# Editing a nanobody against a DUF7832 protein

The starting design is a nanobody that rests against a largely acidic, helical patch on its target, a DUF7832 domain-containing protein from Methylococcaceae.

Target sequence: MSYDQGYWHTDECSKQGLPEENAATHIAVYVLWCIKRNFLSDEMEQLDPEALRQVRGGQLSAAQYFENSMDWKFGEWCLNDAGNQFTLAYYDNYLADIYQYFPSIVYGKWSELDANSVTEFLDSKYLDFTQGKFRKKKPWWRFW

Starting nanobody: EVQLVESGGGLVQAGGSLRLSCVASGITSGMIYMAWYRQPPGNERDWVATIFRDRTVYADSVKGRFTVSRDNAKNTLYLQMNSLEPEDTATYYCWDHYNEIWGQGTLVTVSS

Modelled complex:
Amino acid sequence: MSYDQGYWHTDECSKQGLPEENAATHIAVYVLWCIKRNFLSDEMEQLDPEALRQVRGGQLSAAQYFENSMDWKFGEWCLNDAGNQFTLAYYDNYLADIYQYFPSIVYGKWSELDANSVTEFLDSKYLDFTQGKFRKKKPWWRFW
Amino acid sequence: EVQLVESGGGLVQAGGSLRLSCVASGITSGMIYMAWYRQPPGNERDWVATIFRDRTVYADSVKGRFTVSRDNAKNTLYLQMNSLEPEDTATYYCWDHYNEIWGQGTLVTVSS
């Protein structure tokens, strides 16, 4: 089951006159955070280990990794149990939160974003989740 | 309509072999991103093996014993299972990552 796909956002990204590759920037930032947290599943760790090593070493962007190694699809099979427990609870709120607090990453160019600010924000949300403070903030609906 | 149908499950003694098949109907994508999962009795689904493009990857518990392959002309994914152990007892499911669909499963029982 997919949480998100770059393909789901290409029409809206194009309507805004932006490069198609920008359709998945917000997903790639979340994926980068999952990589930093060691939330990838065994399956995902084994599919393209050279690319993962390059992402962890800073030689390959998470945007390129998400497109080329994950086929622009982010779903339950990508994460281990810890990653899925959080992502199932939070991802609908993540889409609302990035629109509200980090609008520049929505269809933003990867090379121009401050990924660290978003991953620090996600660390804060994950901490809240582990402390039992986390709730859904609003019903999910798709803008794109 | 896309459907996946697994077959080839059954009862086998430890050390034995089975070959599972997953036939895809209504799909023409070439089975680019396919996987096998299994669900042991009373447990959650576990990843077994994946084909992605020209790569095959395996869970550590099955490496060297299981082989995933596909025949695109027949729209069929295979899982060859050798040196079966009682721990391999599970319902085996075919998963299509591209269409995000499961098969119905086929039961494999490995007796000691």

Numbering is sequential along each chain, not by an antibody scheme. The nanobody's CDR2 loop and neighbouring framework cover target Glu43, Gln46 and Leu47, while CDR3 reaches target Lys73, Trp77 and the N-terminus. All structures and binding effects here are computed rather than measured, and may be mistaken.

## 1. A35V and R55Q

What happens with valine at 35 in CDR1 and glutamine at 55 in CDR2? The mutant scores far below the start. Binder Ala35 only grazes target Glu43, whereas Arg55 forms a salt bridge with target Asp48. Losing that charge may matter, but the mutant cannot be placed reliably and neither edit is isolated.

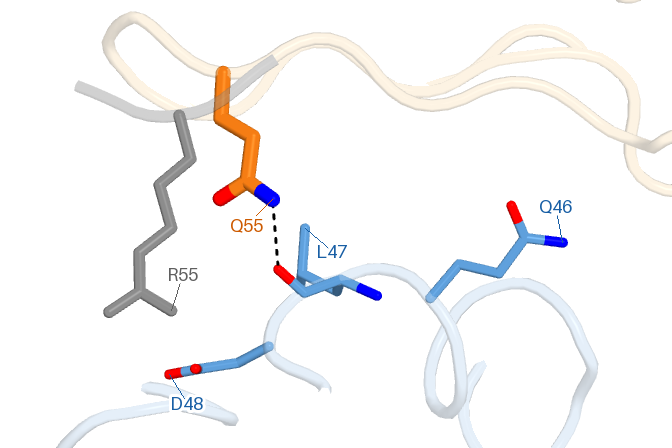
R55Q beside target Gln46, Leu47 and Asp48, with the old side chain gray, the new one orange and target residues blue. Throughout, dashed lines are the polar contacts of just the one model drawn; the text goes by what most predictions agree on, which may be fewer bonds.

## 2. T50S, F52Y and E100G

How do two conservative CDR2 edits fare alongside a CDR3 glycine? They score far below the start, with no dependable binding geometry. Originally, binder Thr50 hydrogen-bonds to target Glu43, and binder Phe52 lies against target Leu47 and Asp71. Glycine removes the side chain that bonds to target Ser2 and Gln5, though any of the edits could contribute.

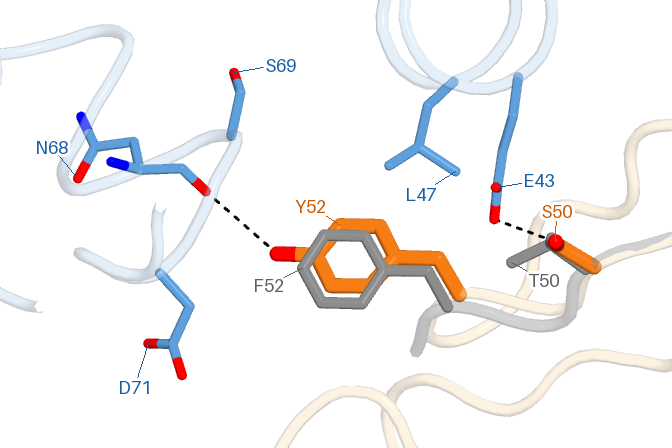
F52Y and T50S near target Glu43, Leu47 and Asp71.

## 3. R53D

What does reversing a CDR2 charge do? It scores far below the start. Binder Arg53 pairs with target Asp71, which aspartate would probably repel, although the mutant's placement is uncertain.

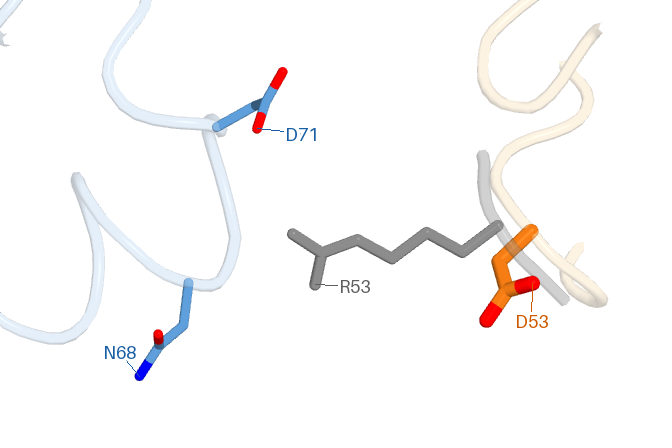
R53D with target Asn68 and Asp71.

## 4. H97K

How does lysine compare with histidine in CDR3? It scores about level with the start, which is retained. A hydrogen bond to target Glu43 becomes a salt bridge, and contact with target Trp77 persists. Binder Trp47 loses contact with target Asp42 and Gln46, perhaps offsetting any gain.

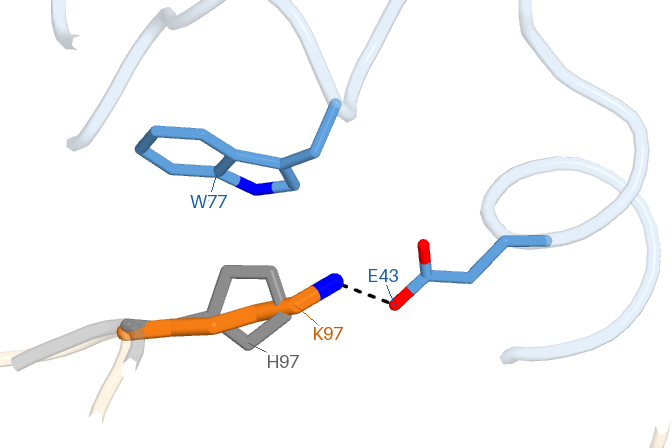
H97K with target Glu43 and Trp77.

## 5. T50L, R53G and E100S

What follows from replacing these polar contacts in CDR2 and CDR3? The result scores far below the start and has no trustworthy arrangement. Leucine cannot keep the hydrogen bond to target Glu43, glycine cannot pair with target Asp71, and serine may fall short of the target's N-terminus. Their effects cannot be separated.

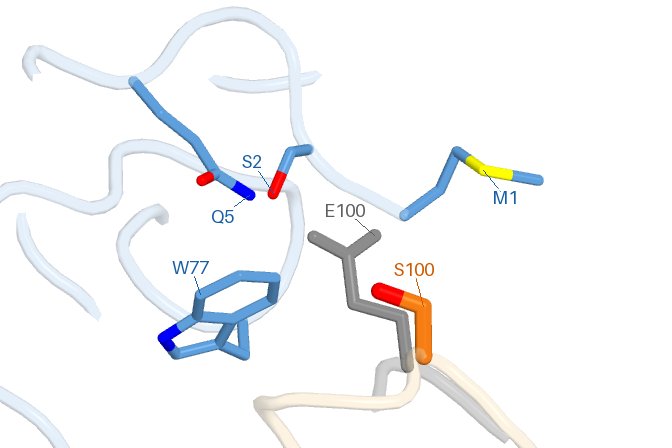
E100S, overlaid on the earlier design's pose, near target Met1, Ser2, Gln5 and Trp77.

## 6. H97L

Does a purely hydrophobic side chain suit position 97? Leucine scores below the start. Its contacts are uncertain, but unlike histidine or lysine it offers target Glu43 no polar partner, a plausible cause.

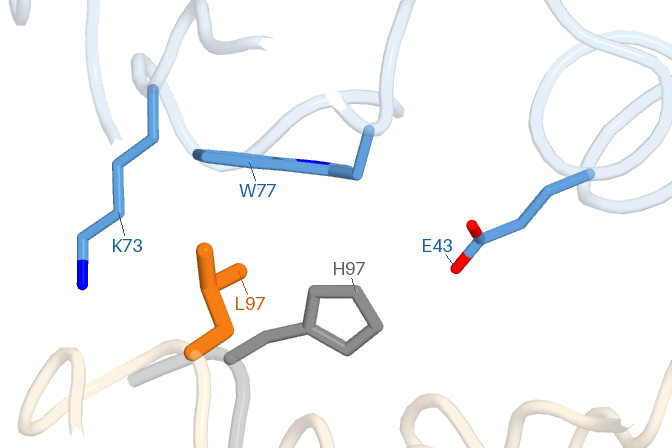
H97L near target Glu43, Lys73 and Trp77.

## 7. Y33R and V57A

What about arginine in CDR1 with a smaller residue in CDR2? This pair scores above the start and becomes the best design so far. Binder position 33 trades contact with target Leu47 for a salt bridge to target Glu43, which loses its hydrogen bond to binder Tyr37. Binder Ala57 still meets target Gln46 and Leu47, and adds Glu43. Positive charge plausibly suits this acidic patch, but either edit could be responsible.

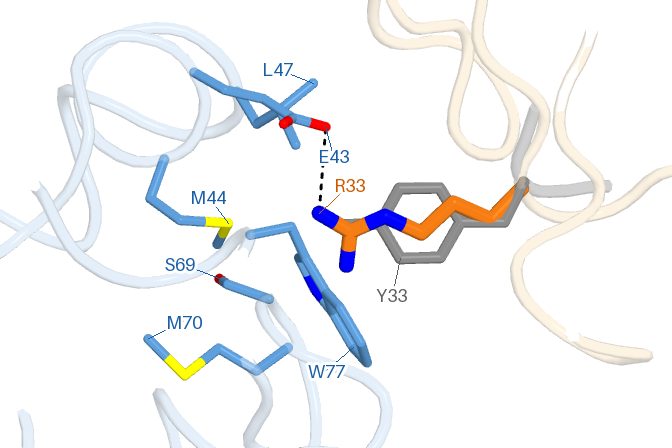
Y33R near target Glu43, Met44, Leu47 and Met70.

## 8. H97Y

How does tyrosine fare at 97? It scores above the best design so far and is kept. In the preceding design, binder His97 only leans on target Trp77. Tyrosine retains that contact, hydrogen-bonds to target Glu43 and adds a backbone bond to target Lys73. Its longer, hydroxyl-tipped side chain seems to serve both the aromatic and the acidic neighbour.

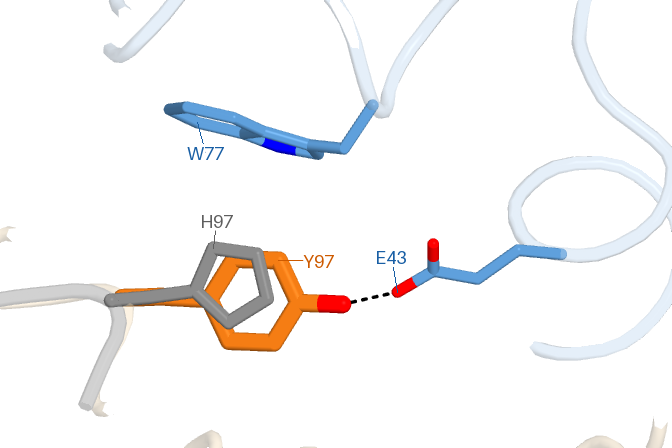
H97Y with target Glu43 and Trp77.

## 9. Y98D

What does an acid do at the next CDR3 position? The mutant scores above the best design so far and replaces it. A backbone hydrogen bond to target Lys73 gives way to a salt bridge, an attraction that apparently outweighs the like charge of nearby target Asp71.

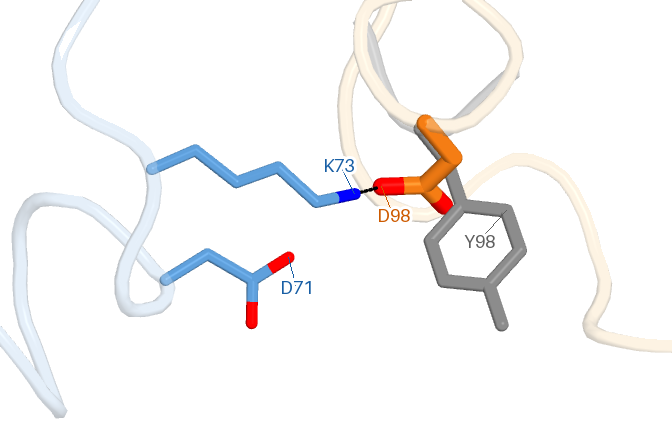
Y98D with target Asp71 and Lys73.

## 10. I32D, R53G and T56I

Do edits at the margins of CDR1 and CDR2 matter? Together they score above the best design so far, and all carry forward. None of the new residues touches the target steadily. Beforehand, binder Thr56 only brushes it, and Arg53 has already lost its salt bridge.

Elsewhere, binder Arg33 now pairs with target Asp71, though close to target Lys73, and binder Tyr58 loses its backbone bond to target Gln46. The benefit may be indirect, and the contacts do not reveal which edit supplies it.

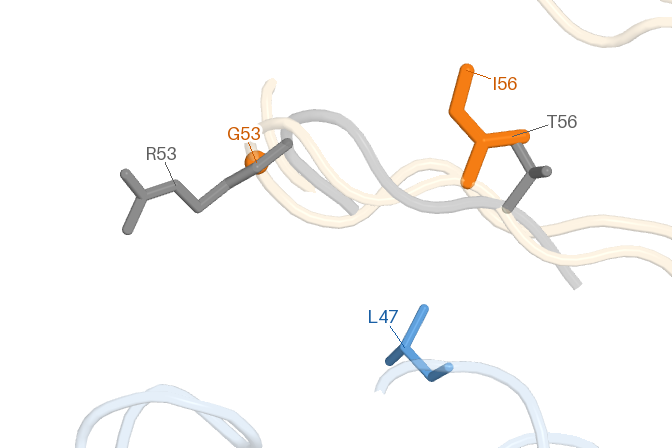
T56I and R53G with target Leu47.

## 11. F52M and R55T

How do methionine and threonine serve in CDR2? They score below the best design so far. Both still touch target Leu47, but methionine loses the ring's contacts with target Met70 and Asp71. Threonine gives up the salt bridge to target Asp48 and hydrogen bonds to the backbone of target Asn68 and Ser69. Either loss could explain the drop.

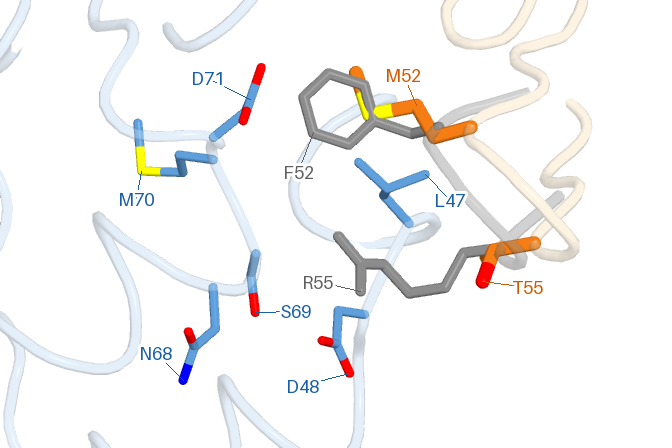
R55T and F52M near target Leu47, Asp48, Asn68, Ser69, Met70 and Asp71.

## 12. A59N, Y97W and D98T

What if a CDR2 asparagine joins a larger ring and a neutral residue in CDR3? The combination scores far below the best design so far. Binder position 59 remains peripheral, and Trp97 keeps its contacts with target Glu43 and Trp77 while adding Met44. Binder Thr98 has only a backbone bond to target Lys73. The missing salt bridge is a reasonable suspect, though tryptophan's bulk may also count.

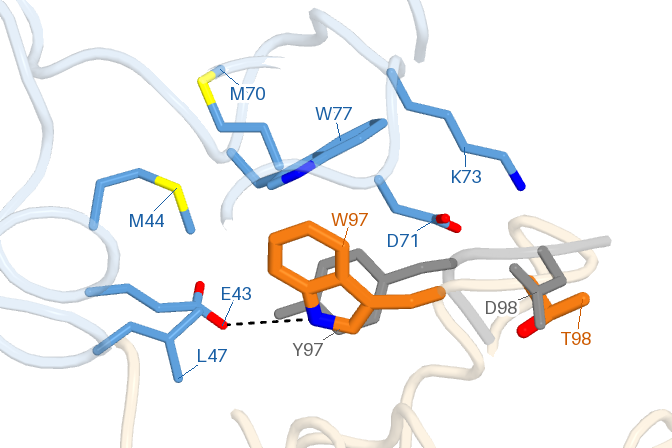
Y97W and D98T near target Glu43, Met44, Lys73 and Trp77.

## 13. W95Y and D98E

What comes of swapping ring for ring and acid for acid in CDR3? This mutant scores far below the best design so far. Binder Trp95 rests on target Trp77, which the smaller tyrosine hardly reaches. Binder Glu98 preserves the salt bridge to target Lys73, and binder Glu44 gains one to target Arg142. Lost aromatic packing therefore looks the likelier cause, though the longer acid may contribute.

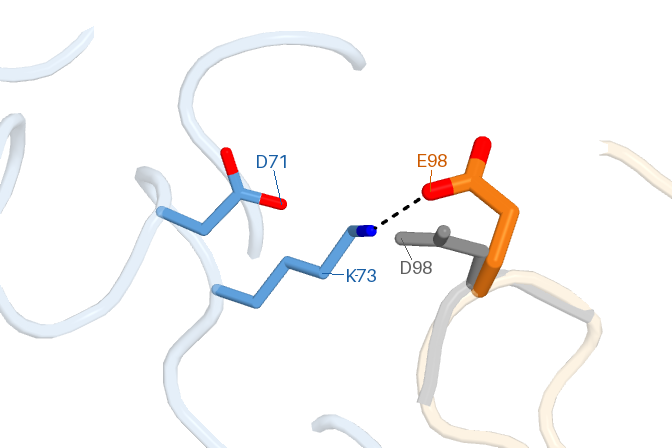
D98E with target Asp71 and Lys73.

## 14. R33L

How does leucine do at 33 in CDR1? It scores far below the best design so far. The salt bridge to target Asp71 disappears, leucine makes only glancing contact, and binder Arg55 loses its bond to the backbone of target Ser69. This single edit suggests that arginine's reach and charge are valuable even with target Lys73 nearby.

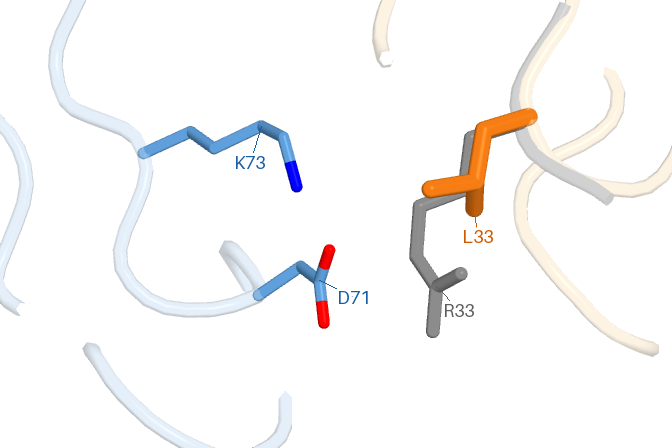
R33L with target Asp71 and Lys73.

## 15. Y97N and E100H

What do asparagine and histidine bring to CDR3? The pair scores far below the best design so far, and no reliable complex emerges. Asparagine lacks the ring that meets target Trp77 and may not reach target Glu43. Histidine may disrupt the glutamate's bonds to target Ser2 and Gln5. Neither explanation is tested alone.

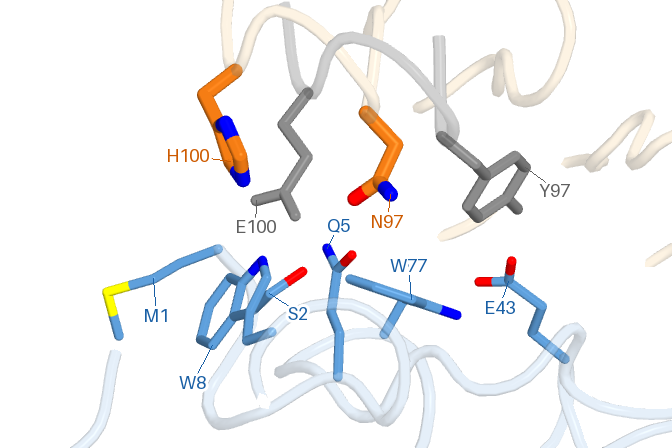
E100H and Y97N near target Ser2, Gln5, Glu43 and Trp77.

## The resulting design

The best design overall is mutant 10, which carries I32D, Y33R, R53G, T56I, V57A, H97Y and Y98D. It scores far above the start, and its interface is predicted with confidence.

Final nanobody: EVQLVESGGGLVQAGGSLRLSCVASGITSGMDRMAWYRQPPGNERDWVATIFGDRIAYADSVKGRFTVSRDNAKNTLYLQMNSLEPEDTATYYCWDYDNEIWGQGTLVTVSS

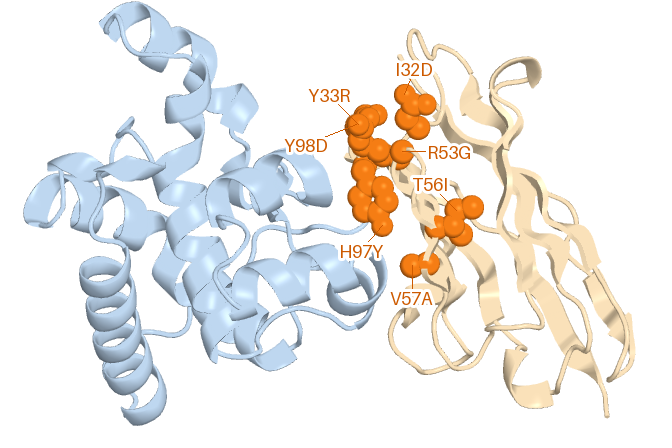
The whole final complex, with the target pale blue, the binder pale orange and side chains that differ from the start as orange spheres.

## What this target wants

The predictions favor long, positive side chains facing the target's acids: binder Arg33 at target Asp71, and binder Arg55 at target Asp48. They also favor a short acid at binder position 98, opposite target Lys73. At binder position 97, the preferred residue is tyrosine, which both lies against target Trp77 and hydrogen-bonds to target Glu43.

Binder Trp95 and Phe52 supply aromatic packing against target Trp77 and Leu47, respectively. Binder Thr50 bonds to target Glu43, and binder Glu100 holds the target's N-terminus. These residues look worth keeping, although, like Arg55, they are changed only in combined edits.

The predictions argue against leucine at binder positions 33 or 97 and, in the starting design, aspartate at 53. They also caution against assuming that similar side chains are interchangeable at this interface.